Interviewer: This site on aspartate ammonia-lyase mixes greasy leucine and aromatic side chains with polar loops rich in acidic residues. How does a binder cover such a surface without stranding polar groups away from water?

The target sequence is: MKTPQWIKKLGGHAGELYVAAELSKRGISNSLLTENFSHDDILAGNKDGTELCYIQVKSCHPDLSHAFILKESEEGWVNAPDNQFVVFVWLGSPKKSESPRFWIATKKEVGEACIRQYHGTKNWERRLTMEKGLNPAWENNWDVFKKYMP

The starting design, a 94-residue minibinder, is: HRRRHRERLDEEDGKRLKDALIELVNTIRNPESTDADVEAAVDRLMDVVEEVGAPIEALRDLVGAAEMLGSKERNADILAAFKRRLLREIERQQ

Designer: These structures and outcomes are all computed predictions, with no binding measurements behind them. The starting binder relies mainly on helices 1 and 3, which lie against the target's Leu33, Phe37, Leu43, Leu52 and Tyr54.

Interviewer: What happens on changing the binder's aspartate 61 to asparagine and lysine 72 to glutamate?

Designer: Asp61, in helix 3, hydrogen-bonds to target Thr34 and rests on Phe37, while loop residue Lys72 grazes target Asp48. The mutant gives a predicted loss, with no reliable placement on the target. Asparagine may accept those hydrogen bonds less well, or glutamate may repel Asp48.

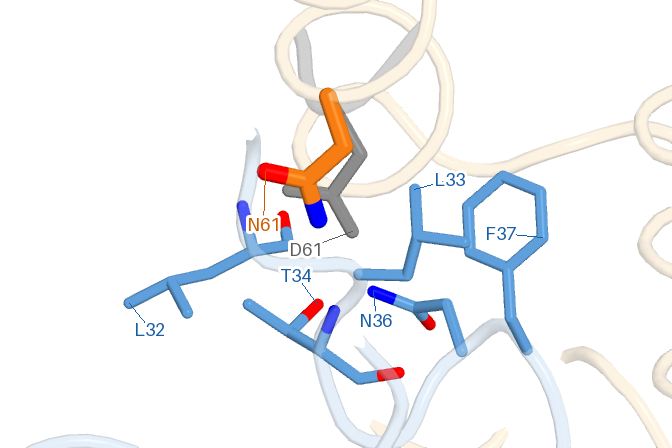
Aspartate 61 to asparagine is overlaid on the earlier pose, with the old side chain gray, the new one orange, and target residues including Thr34 and Phe37 blue. Throughout, dashed lines are the polar contacts of just the one model drawn; only those that persist from model to model count as bonds in the text.

Interviewer: And glutamate 7 to methionine, leucine 21 to lysine and glutamate 57 to arginine?

Designer: Leu21, in helix 1, sits against target Leu33, while both glutamates only brush the target loop around Asn36. The predicted loss is large, and the binding mode is uncertain. Burying a lysine charge in a hydrophobic patch is a plausible cause.

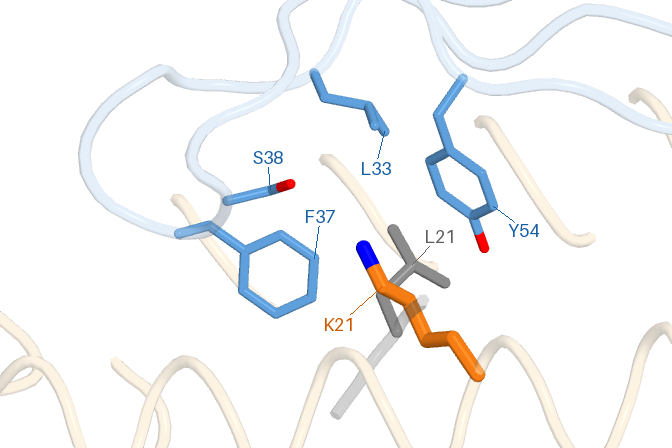
Leucine 21 to lysine is shown with target Leu33, Phe37 and Tyr54.

Interviewer: What about leucine 69 to glutamate, lysine 72 to methionine and glutamine 93 to alanine?

Designer: Leu69, in helix 3, covers target Leu43 and Leu52. Lys72 is peripheral, and Gln93 in helix 4 has no lasting target contact. A large predicted loss follows, without a dependable pose. The target leucines probably cannot compensate a carboxylate for the water it would shed.

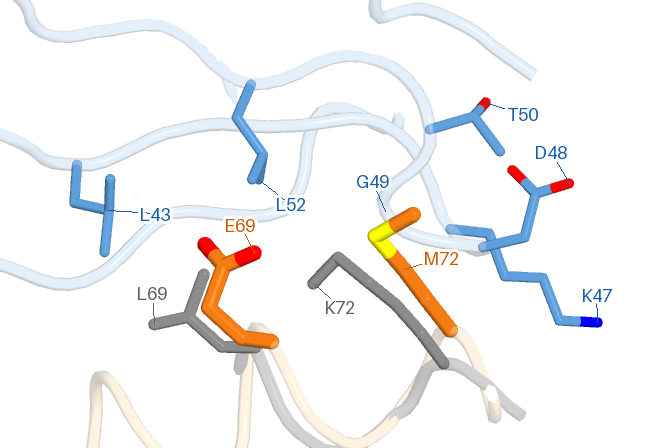
Leucine 69 to glutamate and lysine 72 to methionine are overlaid on the earlier pose near target Leu43, Asp48 and Leu52.

Interviewer: How do glutamate 11 to glutamine and serine 71 to glutamine fare?

Designer: Glu11, in helix 1, skims target Ser38 and His39, and Ser71, in helix 3, hydrogen-bonds to the backbone of target Lys47. Together the mutations bring a predicted loss and leave the pose unresolved. Glutamine may be too long to replace serine there, so the starting design stays.

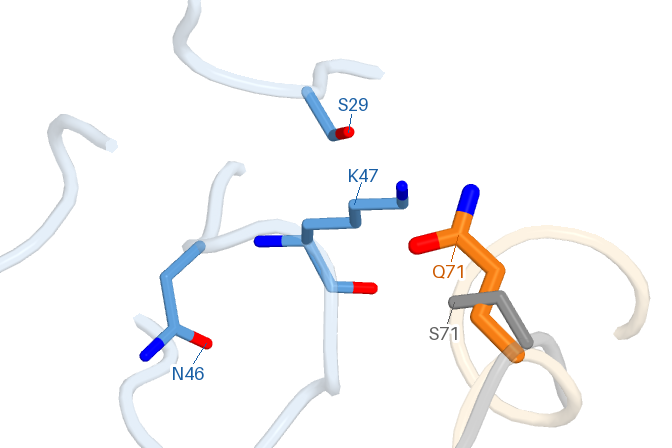
Serine 71 to glutamine appears beside target Ser29, Asn46 and Lys47.

Interviewer: What comes of arginine 29 to asparagine, methionine 68 to leucine and lysine 72 to asparagine?

Designer: Arg29, in helix 1, touches target Asn83 but lies near the like charge of Lys147. Met68, in helix 3, nestles among target Ser29, Asn30, Leu43 and Ala44, and Lys72 just reaches Asp48. This is a large predicted gain, and the mutant becomes the best design so far.

Asn29 now hydrogen-bonds to the backbone of target Leu52, Asn72 bonds to the backbone at target Asp48 and Gly49, and Leu68 keeps methionine's partners. Relieving repulsion while satisfying backbone polar groups likely helps, though no single mutation can take the credit.

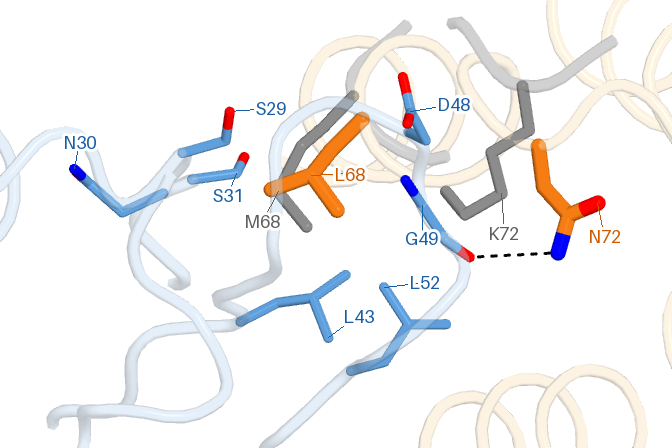
Methionine 68 to leucine and lysine 72 to asparagine are shown with target Ser29, Leu43, Asp48 and Gly49.

Interviewer: From there, what about glycine 14 to serine, aspartate 61 to glutamine and leucine 68 to arginine?

Designer: Gly14, in helix 1, lies lightly against the target's Phe37 loop, Asp61 bonds to target Thr34, and Leu68 reaches target Leu43 and Ala44. The result is a heavy predicted loss. Ser14 adds a hydrogen bond to target Ser38, but Gln61 loses the bond to Thr34's backbone and Arg68 leaves Leu43 and Ala44. The lost contacts may outweigh the new ones.

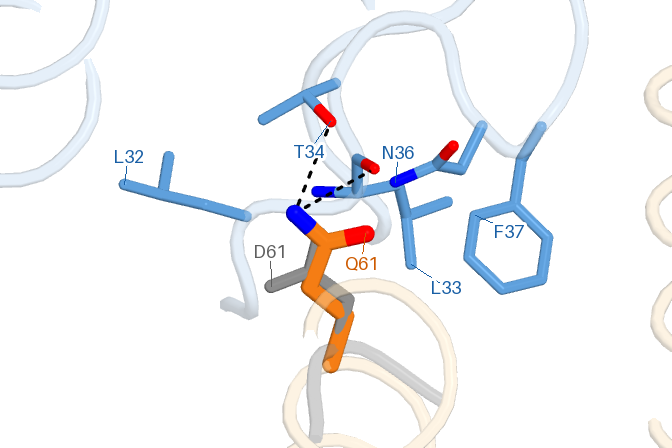
Aspartate 61 to glutamine is drawn with target Leu33, Thr34 and Phe37.

Interviewer: And asparagine 29 to tryptophan with leucine 68 to tryptophan?

Designer: Asn29 holds the backbone of target Leu52, and Leu68 occupies the patch beside target Leu43. The predicted loss is large, and no trustworthy pose emerges. The bulky rings may not fit.

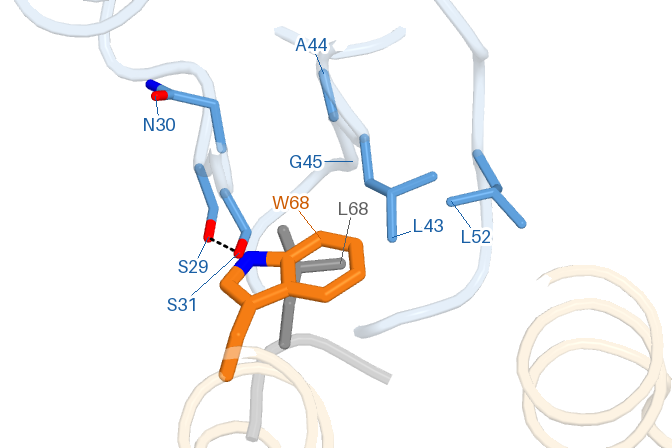
Leucine 68 to tryptophan appears among target Ser29, Asn30, Leu43 and Ala44.

Interviewer: What follows from arginine 8 to asparagine, leucine 9 to glutamine and asparagine 72 to tyrosine?

Designer: All are in binder loops. Arg8 brushes target Glu35, Leu9 makes a backbone hydrogen bond to target Asn36, and Asn72 bonds to target Asp48 and Gly49. The mutant shows a large predicted loss. Neither Asn8 nor Gln9 holds the target, and Tyr72 trades the old bonds for one to target Asn46 and broader packing. That packing apparently cannot make up for the lost anchors.

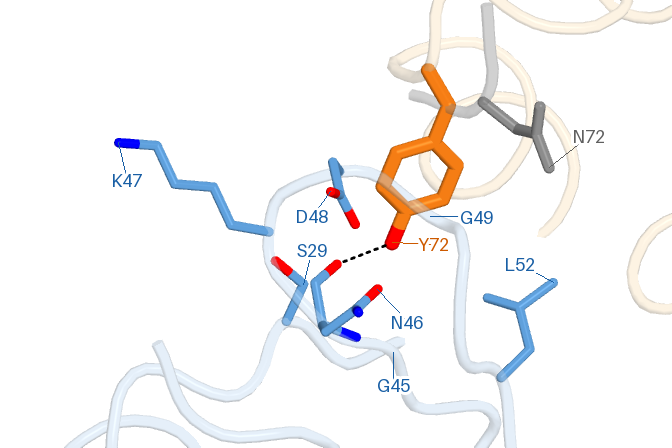
Asparagine 72 to tyrosine is shown near target Asn46, Lys47, Asp48 and Gly49.

Interviewer: How about asparagine 26 to alanine, alanine 58 to glutamate and leucine 69 to tyrosine?

Designer: Asn26, in helix 1, grazes target Asn83. In helix 3, Ala58 meets target Asn36 and Phe37, and Leu69 meets target Leu43 and Leu52. A large loss is predicted, with no clear binding mode. Larger, more polar side chains may crowd this face of helix 3.

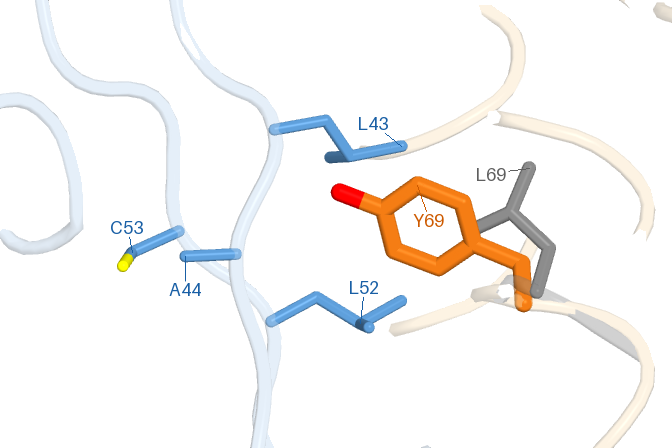
Leucine 69 to tyrosine is overlaid on the earlier pose beside target Leu43 and Leu52.

Interviewer: And arginine 8 to histidine, asparagine 29 to tryptophan and asparagine 72 to glutamine?

Designer: Arg8 makes only glancing contact, while the asparagines bond to the target backbone at Leu52, Asp48 and Gly49. The outcome is a steep predicted loss. Trp29 leans on target Asn83 and Gln72 on Gly49, but those hydrogen bonds are gone. Glutamine keeps the amide, which suggests that reach matters too.

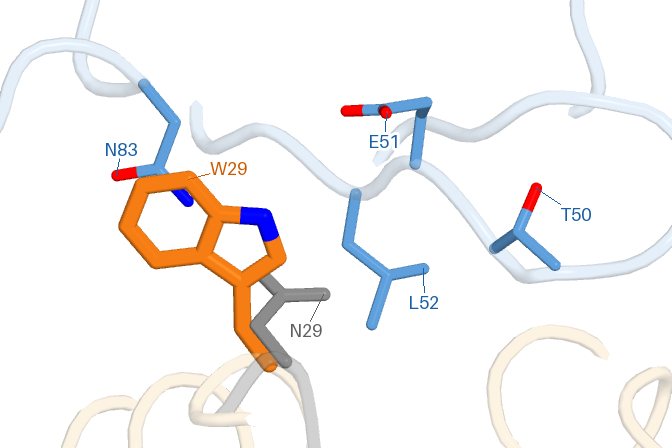
Asparagine 29 to tryptophan is drawn with target Glu51, Leu52 and Asn83.

Interviewer: What do serine 71 to alanine and leucine 86 to valine do?

Designer: Ser71 now rests on target Asp48 without its original hydrogen bond, and Leu86, in helix 4, is off the interface. They yield a predicted gain, and both carry forward into the best design so far. Ala71 still touches Asp48, and some contacts elsewhere disappear, so the contacts do not explain the result. Alanine's preference for helices might contribute.

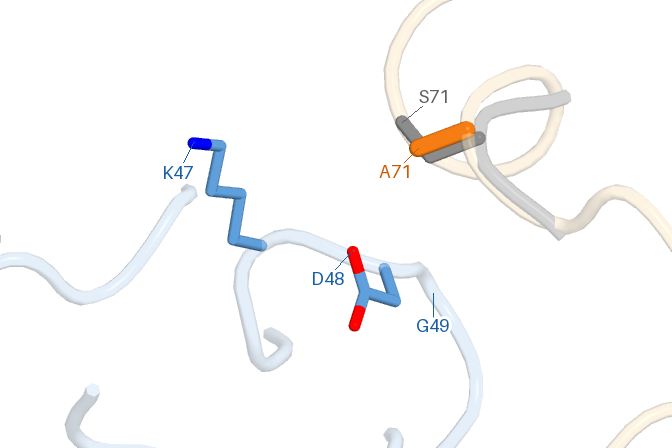
Serine 71 to alanine appears beside target Lys47, Asp48 and Gly49.

Interviewer: What about arginine 8 to histidine with alanine 71 to tyrosine?

Designer: In this design Arg8 lies against target Glu35, and Ala71 against target Asp48. The pair produces a large predicted loss. His8 only skims target Asn36, and Tyr71 shifts to target Ser29. Either the lost Glu35 contact or the ring's bulk could be responsible.

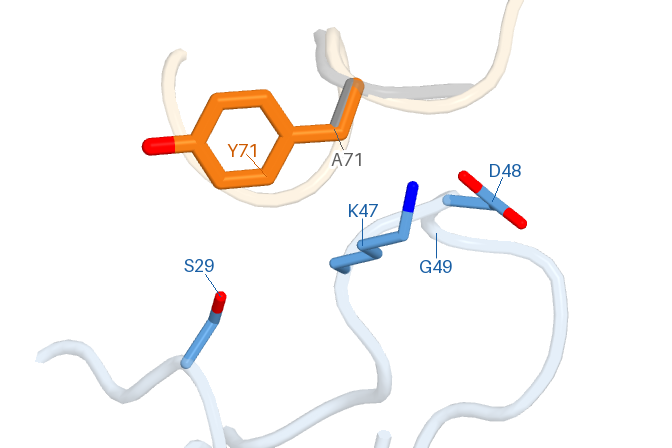
Alanine 71 to tyrosine is shown with target Ser29, Lys47 and Asp48.

Interviewer: And isoleucine 22 to leucine, leucine 79 to alanine and glutamine 93 to glycine?

Designer: Ile22, in helix 1, contacts target Tyr54, while the others sit in helix 4 without a stable target partner. This is a predicted loss. Leu22 retains Tyr54, but the binder's Leu69 and Ala71 lose their packing. Trimming helix 4 may weaken the support behind helix 3.

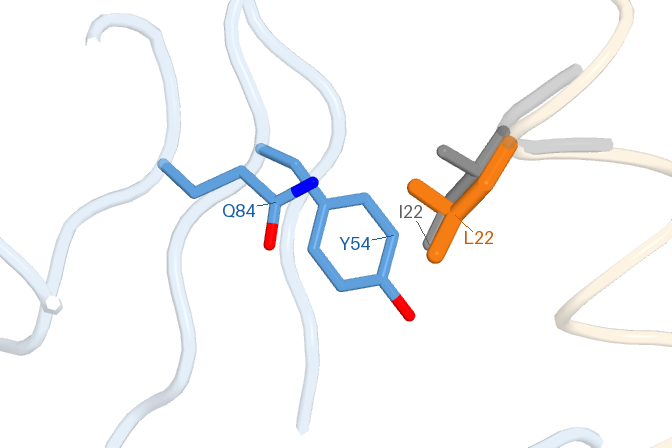
Isoleucine 22 to leucine is drawn with target Tyr54 and Gln84.

Interviewer: How do asparagine 72 to arginine and glutamate 73 to histidine turn out?

Designer: Asn72 bonds to the backbone of target Gly49, and its loop neighbor Glu73 grazes target Asp48. The predicted loss is large. Arg72 keeps that bond, so local contacts explain little. Elsewhere, binder Ile28 leaves target Leu52 and binder Leu68 leaves target Ser31, perhaps reflecting a shifted fit.

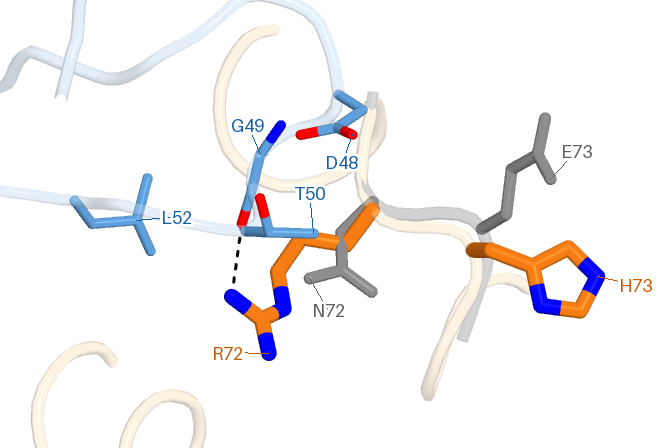
Asparagine 72 to arginine and glutamate 73 to histidine appear near target Asp48, Gly49 and Thr50.

Interviewer: What of lysine 15 to arginine, aspartate 35 to proline and alanine 65 to valine?

Designer: Lys15, in helix 1, brushes target Ser38, and Asp35, in helix 2, is off the interface. Ala65, in helix 3, makes a backbone hydrogen bond to target Ser31. A large predicted loss results. Val65 now meets target Leu43, which binder Leu69 no longer reaches. Valine may wedge the helix away, although proline could also disturb the fold.

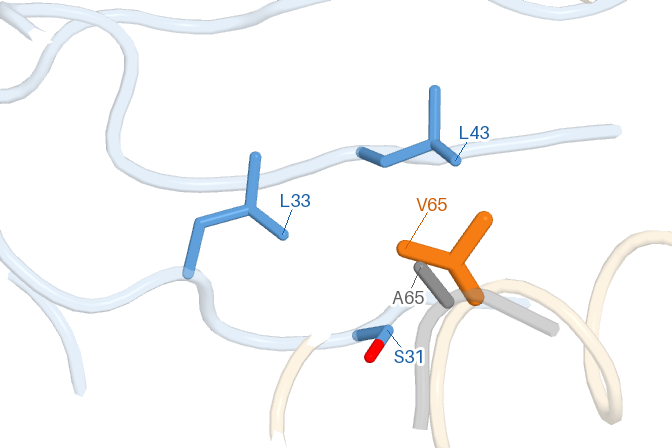
Alanine 65 to valine is shown with target Ser31, Leu33 and Leu43.

Interviewer: And asparagine 29 to aspartate, leucine 68 to methionine and leucine 69 to phenylalanine?

Designer: Asn29 bonds to target Leu52, and the binder leucines cover the patch around target Leu43. The mutant suffers a large predicted loss. Those contacts persist, but Asp29 puts a negative charge near target Glu51, and binder Ala65 loses its bond to Ser31. Repulsion and altered packing are both plausible causes.

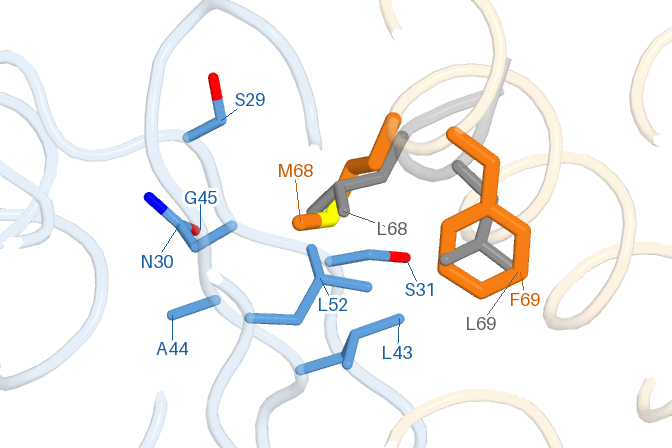
Leucine 68 to methionine and leucine 69 to phenylalanine are drawn with target Ser31, Leu43 and Leu52.

Interviewer: Which design comes out best overall?

Designer: The one combining arginine 29 to asparagine, methionine 68 to leucine, serine 71 to alanine, lysine 72 to asparagine and leucine 86 to valine. It shows a large predicted gain over the start and has a confidently modelled interface.

Its sequence is: HRRRHRERLDEEDGKRLKDALIELVNTINNPESTDADVEAAVDRLMDVVEEVGAPIEALRDLVGAAELLGANERNADILAAFKRRVLREIERQQ

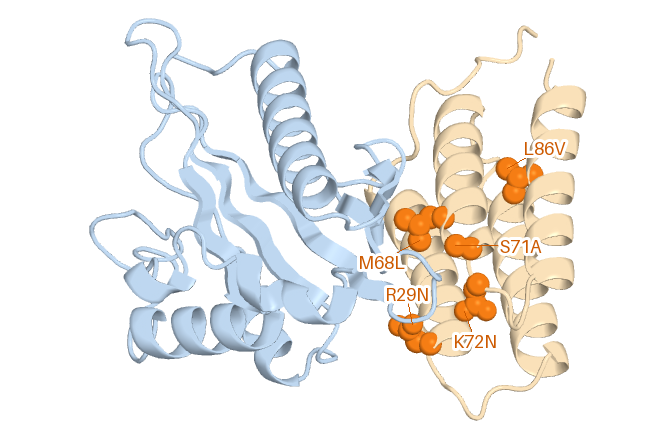
The whole final complex shows the target in pale blue and the binder in pale orange, with side chains that differ from the start as orange spheres.

Interviewer: So what does this target want from a binder?

Designer: The predictions favor a compact aliphatic center. The binder's Leu17, Leu21, Ala58 and Leu62 surround target Phe37, and its Ile22 meets Tyr54. Its Val25, Ile28, Leu68 and Leu69 cover the target's Leu43 and Leu52 patch.

Around that center, they favor short polar side chains that reach the target backbone: Asp61 to Thr34, Asn29 to Leu52 and Asn72 to Gly49. The binder's Glu11 and Lys18 add salt bridges to target Lys71 and Asp41, and small residues seem to suit binder positions 64, 65 and 71.

They disfavor charges in the hydrophobic center, like charges near binder position 29, and aromatic rings at 29, 68, 69, 71 or 72. Because the mutations come in groups, each of these preferences remains an inference.